# Fitting a nanobody to a HicB-like antitoxin

How can one binder suit a surface where nonpolar side chains, acidic groups and exposed backbone lie side by side? Covering nonpolar atoms releases water favorably, but covering polar ones is costly unless they find new partners. That is the problem posed by this site on a bacterial HicB-like antitoxin domain-containing protein.

Target sequence: MRYAIVIEKGESNYGAYVPDLPGCVAVGETLTEVRRLIEEAIEMHLEDMQENQQTIPVPVSTCEYVETRCTKSTSISFSG

Starting nanobody (VHH): EVQLVESGGRLVRTGGSLRLSCAASGFTSSIKAMGWFRQAPGKEREVVAAIRPSPDFIWHADFVKGRFTISRDNAKNTVYLQMNSLKPEDTAVYYCAASDRGVMSYRLSGGYWGQGTQVTVSS

All structures and effects on binding are computed, and none has been tested experimentally. Numbering is sequential along each chain, rather than by an antibody scheme. Each design is made from the best so far, the incumbent, and compared with it.

## Pro55→Phe and Trp59→Leu

How does a design with Pro55→Phe and Trp59→Leu fare against the starting nanobody?

Prediction: It fares about equally. The binding loop CDR2 gains an aromatic side chain at one position and loses one at another. Neither nanobody can be placed reliably on the target, so contacts offer no explanation. The start remains the incumbent.

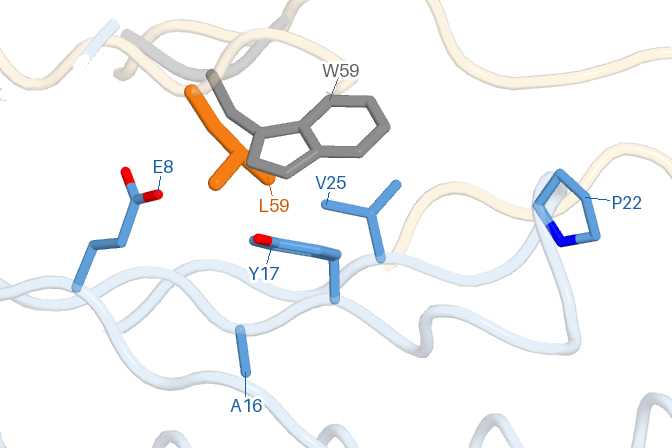
Trp59→Leu, with the old side chain gray, the new one orange, and target residues including Glu8, Tyr17 and Val25 blue. Here and below, any dashes link polar atoms that lie close in one sampled model; the description keeps to bonds found in a majority of the models.

## Pro55→Gly and Phe57→Ser

Do Pro55→Gly and Phe57→Ser give the target a stronger partner?

Prediction: No, an equivalent one. These mutations should make CDR2 less bulky and more flexible, but the binding orientation stays uncertain. Neither is kept.

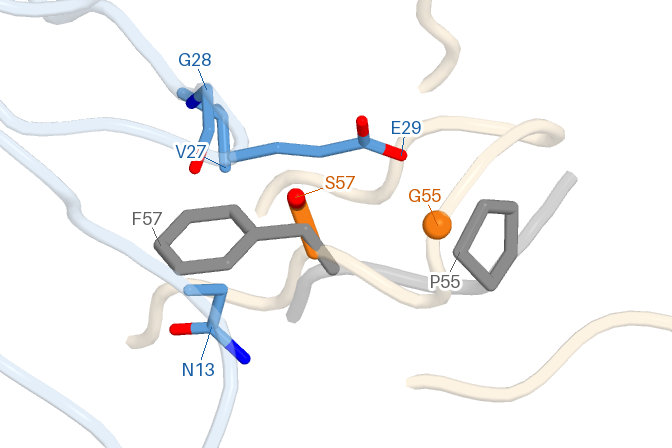
Pro55→Gly and Phe57→Ser with target Asn13, Val27 and Glu29, the old binder overlaid on the new pose.

## Ser105→Arg

Is the binder improved by Ser105→Arg?

Prediction: It appears not; binding worsens. A long, positive side chain replaces a small polar one in CDR3. Without a dependable model of the complex, the cause is unclear. Serine stays.

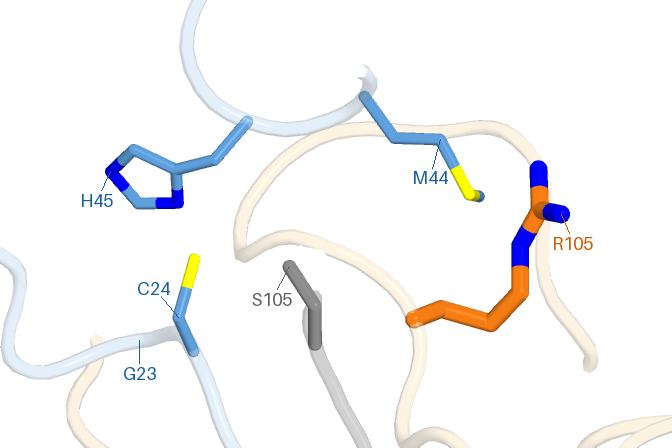
Ser105→Arg with target Gly23, Cys24, Met44 and His45.

## Pro55→Ser and Ser105→Thr

With Pro55→Ser and Ser105→Thr, would the binder hold the target more firmly?

Prediction: No, about as firmly as before. CDR2 loses a rigid ring and CDR3 gains a methyl group, yet the nanobody still has no settled placement. The incumbent stands.

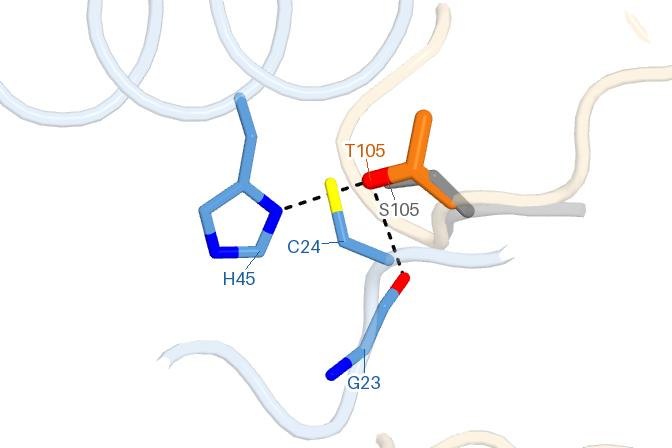
Ser105→Thr with target Gly23, Cys24 and His45.

## Arg52→Asp and Trp59→Arg

How does a design with Arg52→Asp and Trp59→Arg compare with the incumbent?

Prediction: It fares about equally. One CDR2 charge is reversed and a large aromatic residue becomes a positive one. Contacts remain too uncertain to interpret, and both mutations are dropped.

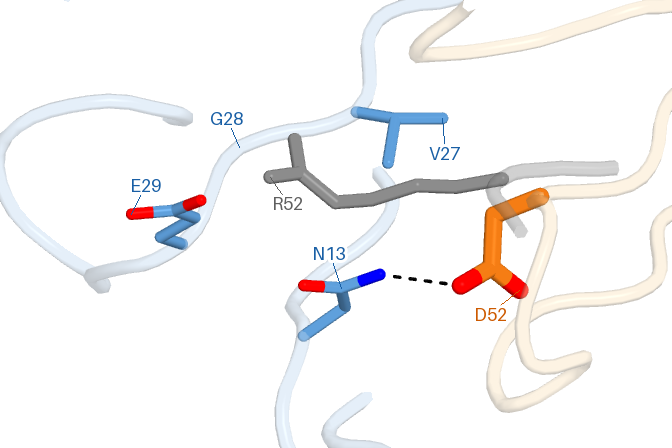
Arg52→Asp with target Asn13, Val27 and Glu29.

## Arg52→Lys and Arg107→Gly

Do Arg52→Lys and Arg107→Gly make a stronger partner for the target?

Prediction: No, a weaker one. Lysine preserves the charge in CDR2, while glycine removes a charged side chain from CDR3. No trustworthy contacts show which matters, and both arginines stay.

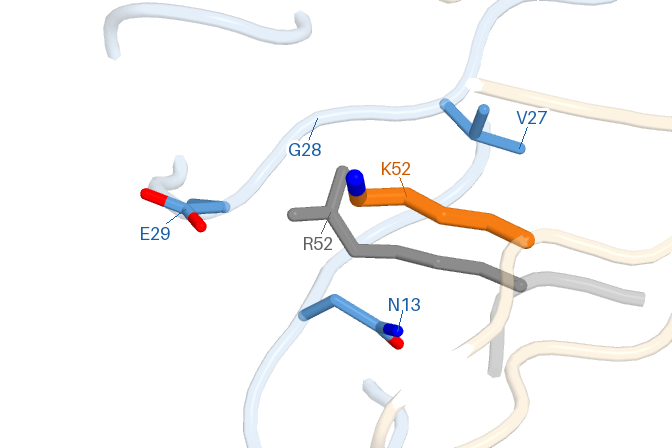
Arg52→Lys with target Asn13, Val27 and Glu29.

## Val103→Phe and Met104→Leu

Is the binder improved by Val103→Phe and Met104→Leu?

Prediction: It appears so. The nanobody now takes a well-defined position. In CDR3, Phe103 lies against target Ala26 on a strand and Leu37, Glu40, Ala41 and Met44 on a helix. Binder Leu104 rests on target Val25, and their backbones share a hydrogen bond.

The aromatic ring plausibly fills a largely nonpolar patch that valine is too small to cover, though this design cannot divide the credit. Both mutations are carried forward.

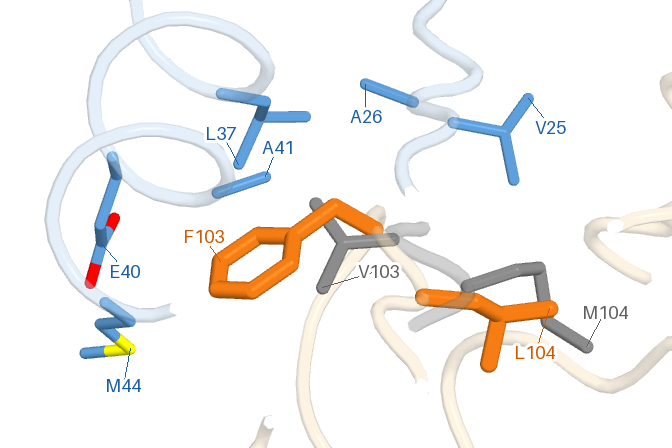
Val103→Phe and Met104→Leu with target Val25, Ala26, Leu37 and Met44.

## Gly102→Tyr and Ser109→Arg

Would Gly102→Tyr and Ser109→Arg give the binder a firmer hold?

Prediction: Yes, a firmer one. In CDR3, Gly102 has a backbone hydrogen bond with target Val27, whereas Tyr102 is seen leaning on target Leu37. Binder Ser109 has no consistent partner, while Arg109 just grazes target Met44. Wider coverage of the helix may explain the gain, and both mutations join the incumbent.

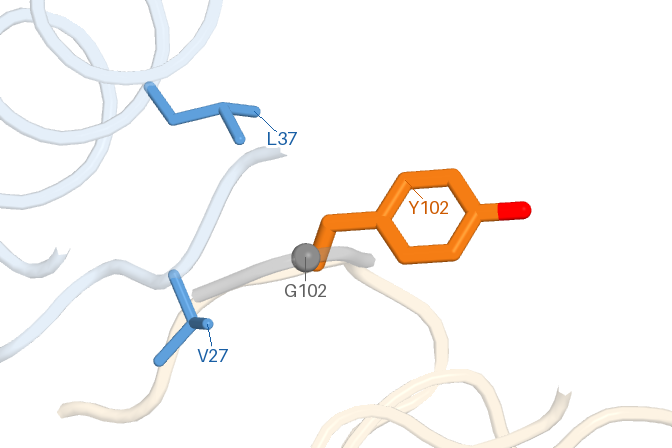
Gly102→Tyr with target Val27 and Leu37.

## Ser105→Thr and Tyr106→Pro

How does the binder fare with Ser105→Thr and Tyr106→Pro?

Prediction: It fares better. CDR3 position 105 trades a hydrogen bond to target His45 for light contact with target Gly23, Cys24, Ala41, Met44 and His45. Proline keeps the tyrosine's packing against target Gly23 and His45 but loses its backbone hydrogen bond with Gly23.

Elsewhere, binder Val47 exchanges a backbone bond with target Pro22 for contact with Gly23, and binder Arg109 takes over from Leu108 against target Met44. A closer fit, perhaps with a stiffer loop, seems to outweigh the lost bonds. Both mutations are kept.

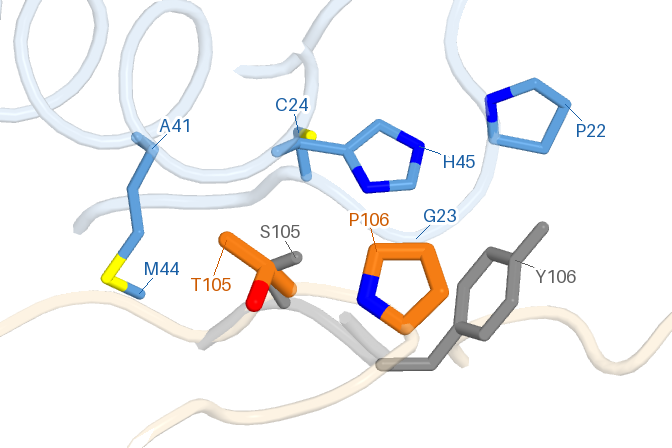
Ser105→Thr and Tyr106→Pro with target Gly23, Met44 and His45.

## Pro55→Ser, Phe57→Ser and Asp100→Pro

Do Pro55→Ser, Phe57→Ser and Asp100→Pro give the target a stronger partner?

Prediction: Yes, a stronger one. In the incumbent's CDR2, Pro55 makes no lasting contact and Phe57 covers target Ser12, Asn13, Val27 and Glu29. Both new serines hydrogen-bond to target Glu29, and Ser57 still touches Asn13. Hydroxyls probably suit this carboxylate better than a nonpolar ring does.

CDR3 position 100 has no stable partner before or after, though proline could shape the loop. Each serine has appeared in an earlier design without a gain, so any benefit may depend on context. All three mutations are kept.

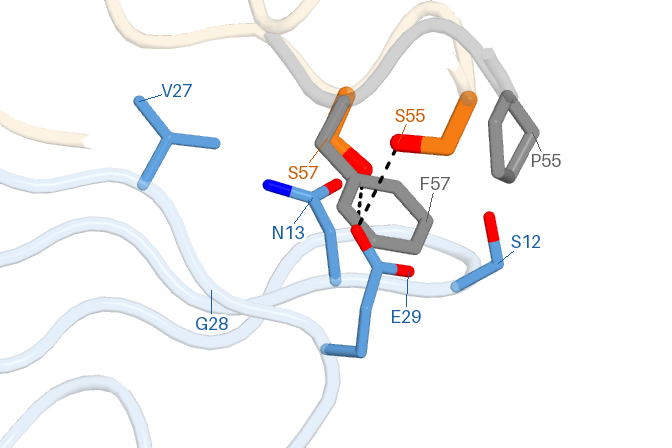
Pro55→Ser and Phe57→Ser with target Ser12, Asn13, Val27 and Glu29.

## Ile58→Ser, Phe103→Arg and Arg107→Gly

Is the binder improved by Ile58→Ser, Phe103→Arg and Arg107→Gly?

Prediction: It appears not; binding worsens greatly. CDR2 position 58 keeps its backbone hydrogen bond to target Asn13. Binder Arg103 gains a salt bridge with target Glu40 but loses the ring's contact with Met44. Where binder Arg107 lies against target Asp48 and Asn52, glycine only brushes His45 and Asp48.

Binder Ser55 and Arg101 also let go of target Glu29 and Met44, respectively. The new charge pair apparently cannot repay these losses, and the incumbent stands.

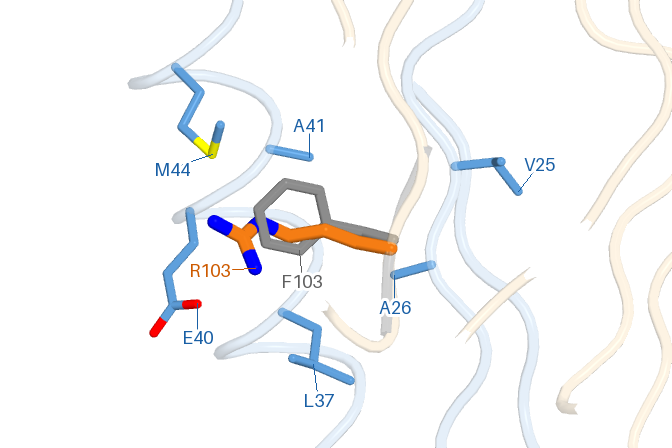
Phe103→Arg with target Ala26, Leu37, Glu40 and Met44.

## Arg52→Tyr, Arg101→Leu and Thr105→Ile

With Arg52→Tyr, Arg101→Leu and Thr105→Ile, would the binder hold on more firmly?

Prediction: No, far less firmly. Binder Arg52 forms salt bridges with target Glu29 and Glu33 and a hydrogen bond to the Val27 backbone; tyrosine retains only packing against Val27. In CDR3, Leu101 still meets target Met44, and Ile105 adds target Cys24 to threonine's contacts.

Binder Ser57 gains a hydrogen bond to target Asn13 and binder Arg107 a salt bridge with target Asp48, but binder Ser55, Trp59 and Arg109 lose contacts. Leaving the glutamates without Arg52 is a likely cause, although it is not isolated. None of the mutations is kept.

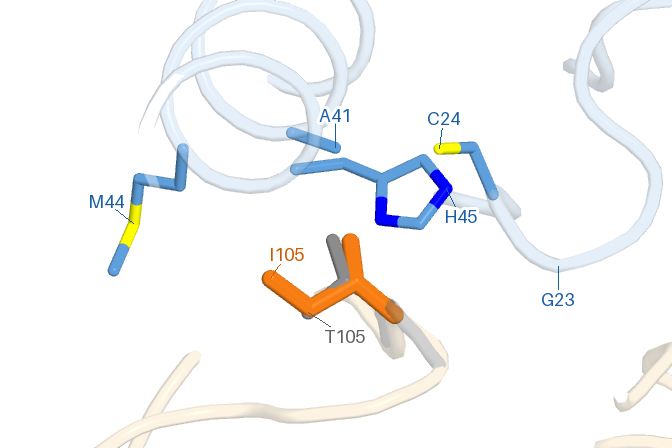
Thr105→Ile with target Cys24, Ala41, Met44 and His45.

## Phe103→Ser and Arg107→Gly

How does a design with Phe103→Ser and Arg107→Gly fare?

Prediction: It fares worse. Binder Ser103 reaches target Ala26 but none of the helix that phenylalanine covers. Binder Gly107 loses target Asn52 and scarcely meets Asp48. Either loss of packing could be responsible, and the incumbent is unchanged.

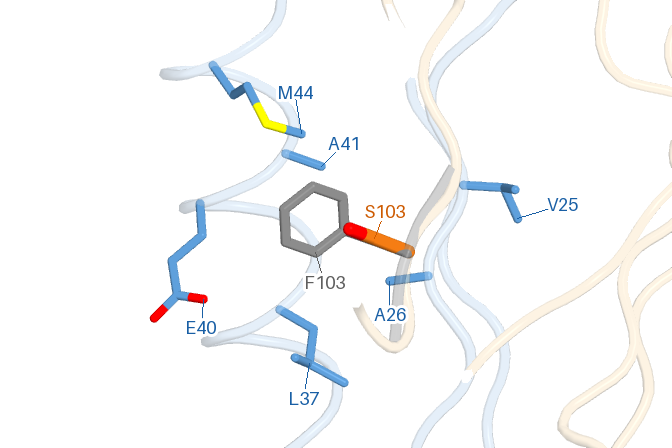
Phe103→Ser with target Ala26, Leu37, Ala41 and Met44.

## Phe103→Ser

Does Phe103→Ser alone give the target a stronger partner?

Prediction: No, a weaker one. Serine again keeps target Ala26 and gives up Leu37, Glu40, Ala41 and Met44. A new contact between binder Thr105 and target Cys24 does not compensate. This design isolates the value of Phe103, probably as a nonpolar bridge between strand and helix. Phenylalanine stays.

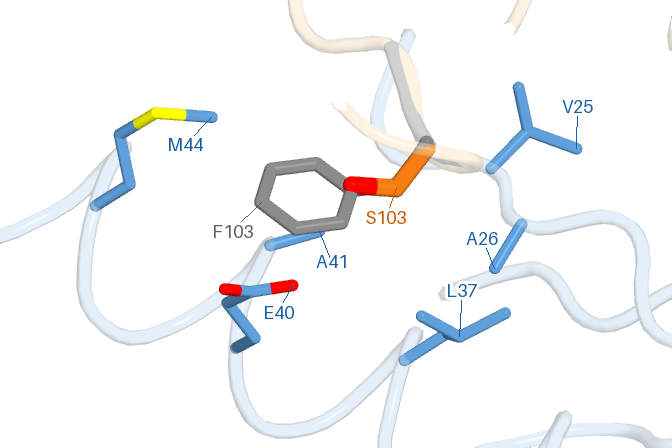
Phe103→Ser with target Ala26, Leu37, Glu40, Ala41 and Met44.

## Tyr102→Lys and Phe103→Leu

Is the binder improved by Tyr102→Lys and Phe103→Leu?

Prediction: It appears not; binding worsens. Lysine keeps contact with target Leu37 and adds a salt bridge with Glu33, but lacks the backbone bond that the incumbent's Tyr102 now makes with target Val27. Leucine holds target Glu40, Ala41 and Met44 while missing Ala26 and Leu37.

This suggests that size and shape matter at position 103 along with nonpolar character, though lysine may share the blame. Both mutations are dropped.

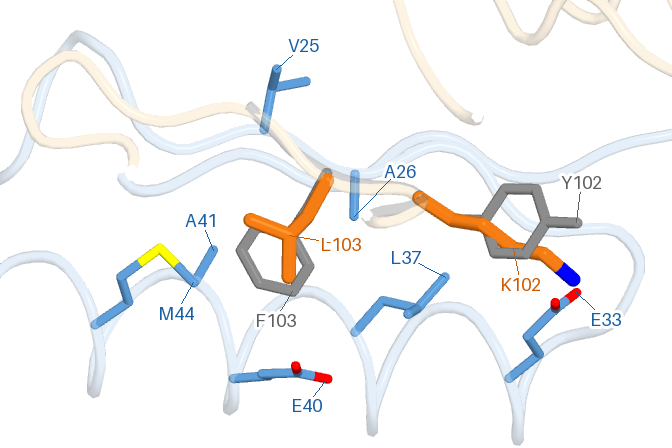
Tyr102→Lys and Phe103→Leu with target Ala26, Glu33, Leu37 and Met44.

## Ala33→Leu

Would the binder hold the target more firmly with Ala33→Leu?

Prediction: Yes, more firmly. Alanine at this CDR1 position has no persistent contact, whereas the longer leucine reaches target Val27. Burying more nonpolar surface is the likely benefit, and the mutation is kept.

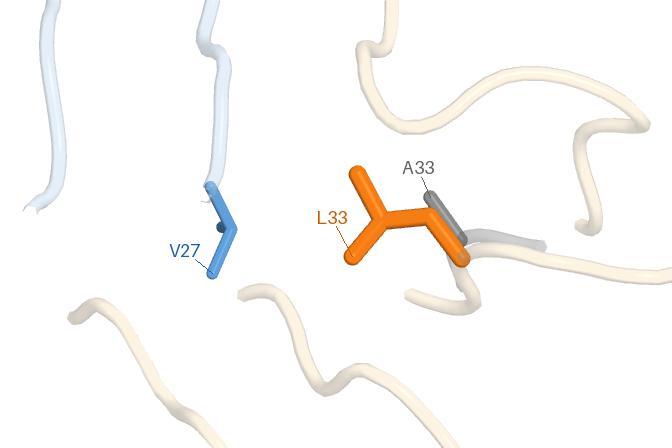
Ala33→Leu with target Val27.

## What does this target want from a binder?

The best design combines Ala33→Leu, Pro55→Ser, Phe57→Ser, Asp100→Pro, Gly102→Tyr, Val103→Phe, Met104→Leu, Ser105→Thr, Tyr106→Pro and Ser109→Arg. It is predicted to bind far better than the start, through a confidently modeled interface.

Final sequence: EVQLVESGGRLVRTGGSLRLSCAASGFTSSIKLMGWFRQAPGKEREVVAAIRPSSDSIWHADFVKGRFTISRDNAKNTVYLQMNSLKPEDTAVYYCAASPRYFLTPRLRGGYWGQGTQVTVSS

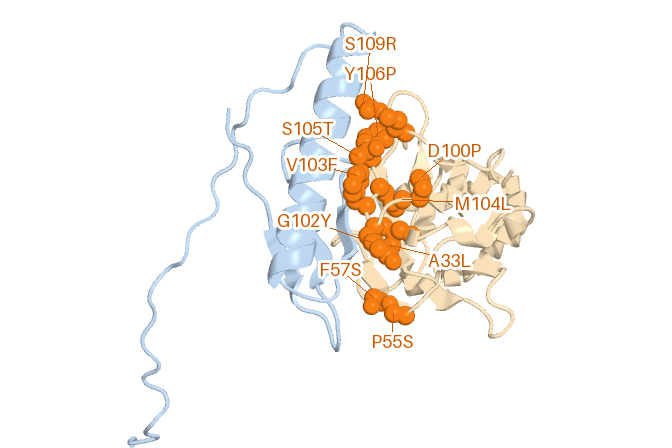
The final complex, with the target pale blue, the binder pale orange and side chains that differ from the start as orange spheres.

The predictions favor a nonpolar center, with a large aromatic side chain at binder position 103 spanning the target's strand and helix. Binder Tyr102 and Leu104 flank it, pairing their backbones with target Val27 and Val25, while binder Leu33 covers the Val27 side chain. Compact threonine and proline at binder positions 105 and 106 suit the surface near target His45.

Around that center, the models favor positive charges and hydrogen-bond donors facing the target's acids. Binder Arg52 meets target Glu29 and Glu33, binder Ser55 and Ser57 meet Glu29, and binder Arg109 meets Glu47 and Asp48. The binder's unchanged Trp59 and Lys65 engage target Glu8.

They disfavor shrinking Phe103, and designs that place a charge there, replace Arg52 with tyrosine or cut Arg107 to glycine also lose ground, although those mutations appear only in combinations. A new salt bridge seems a poor trade when it costs packing or backbone pairing.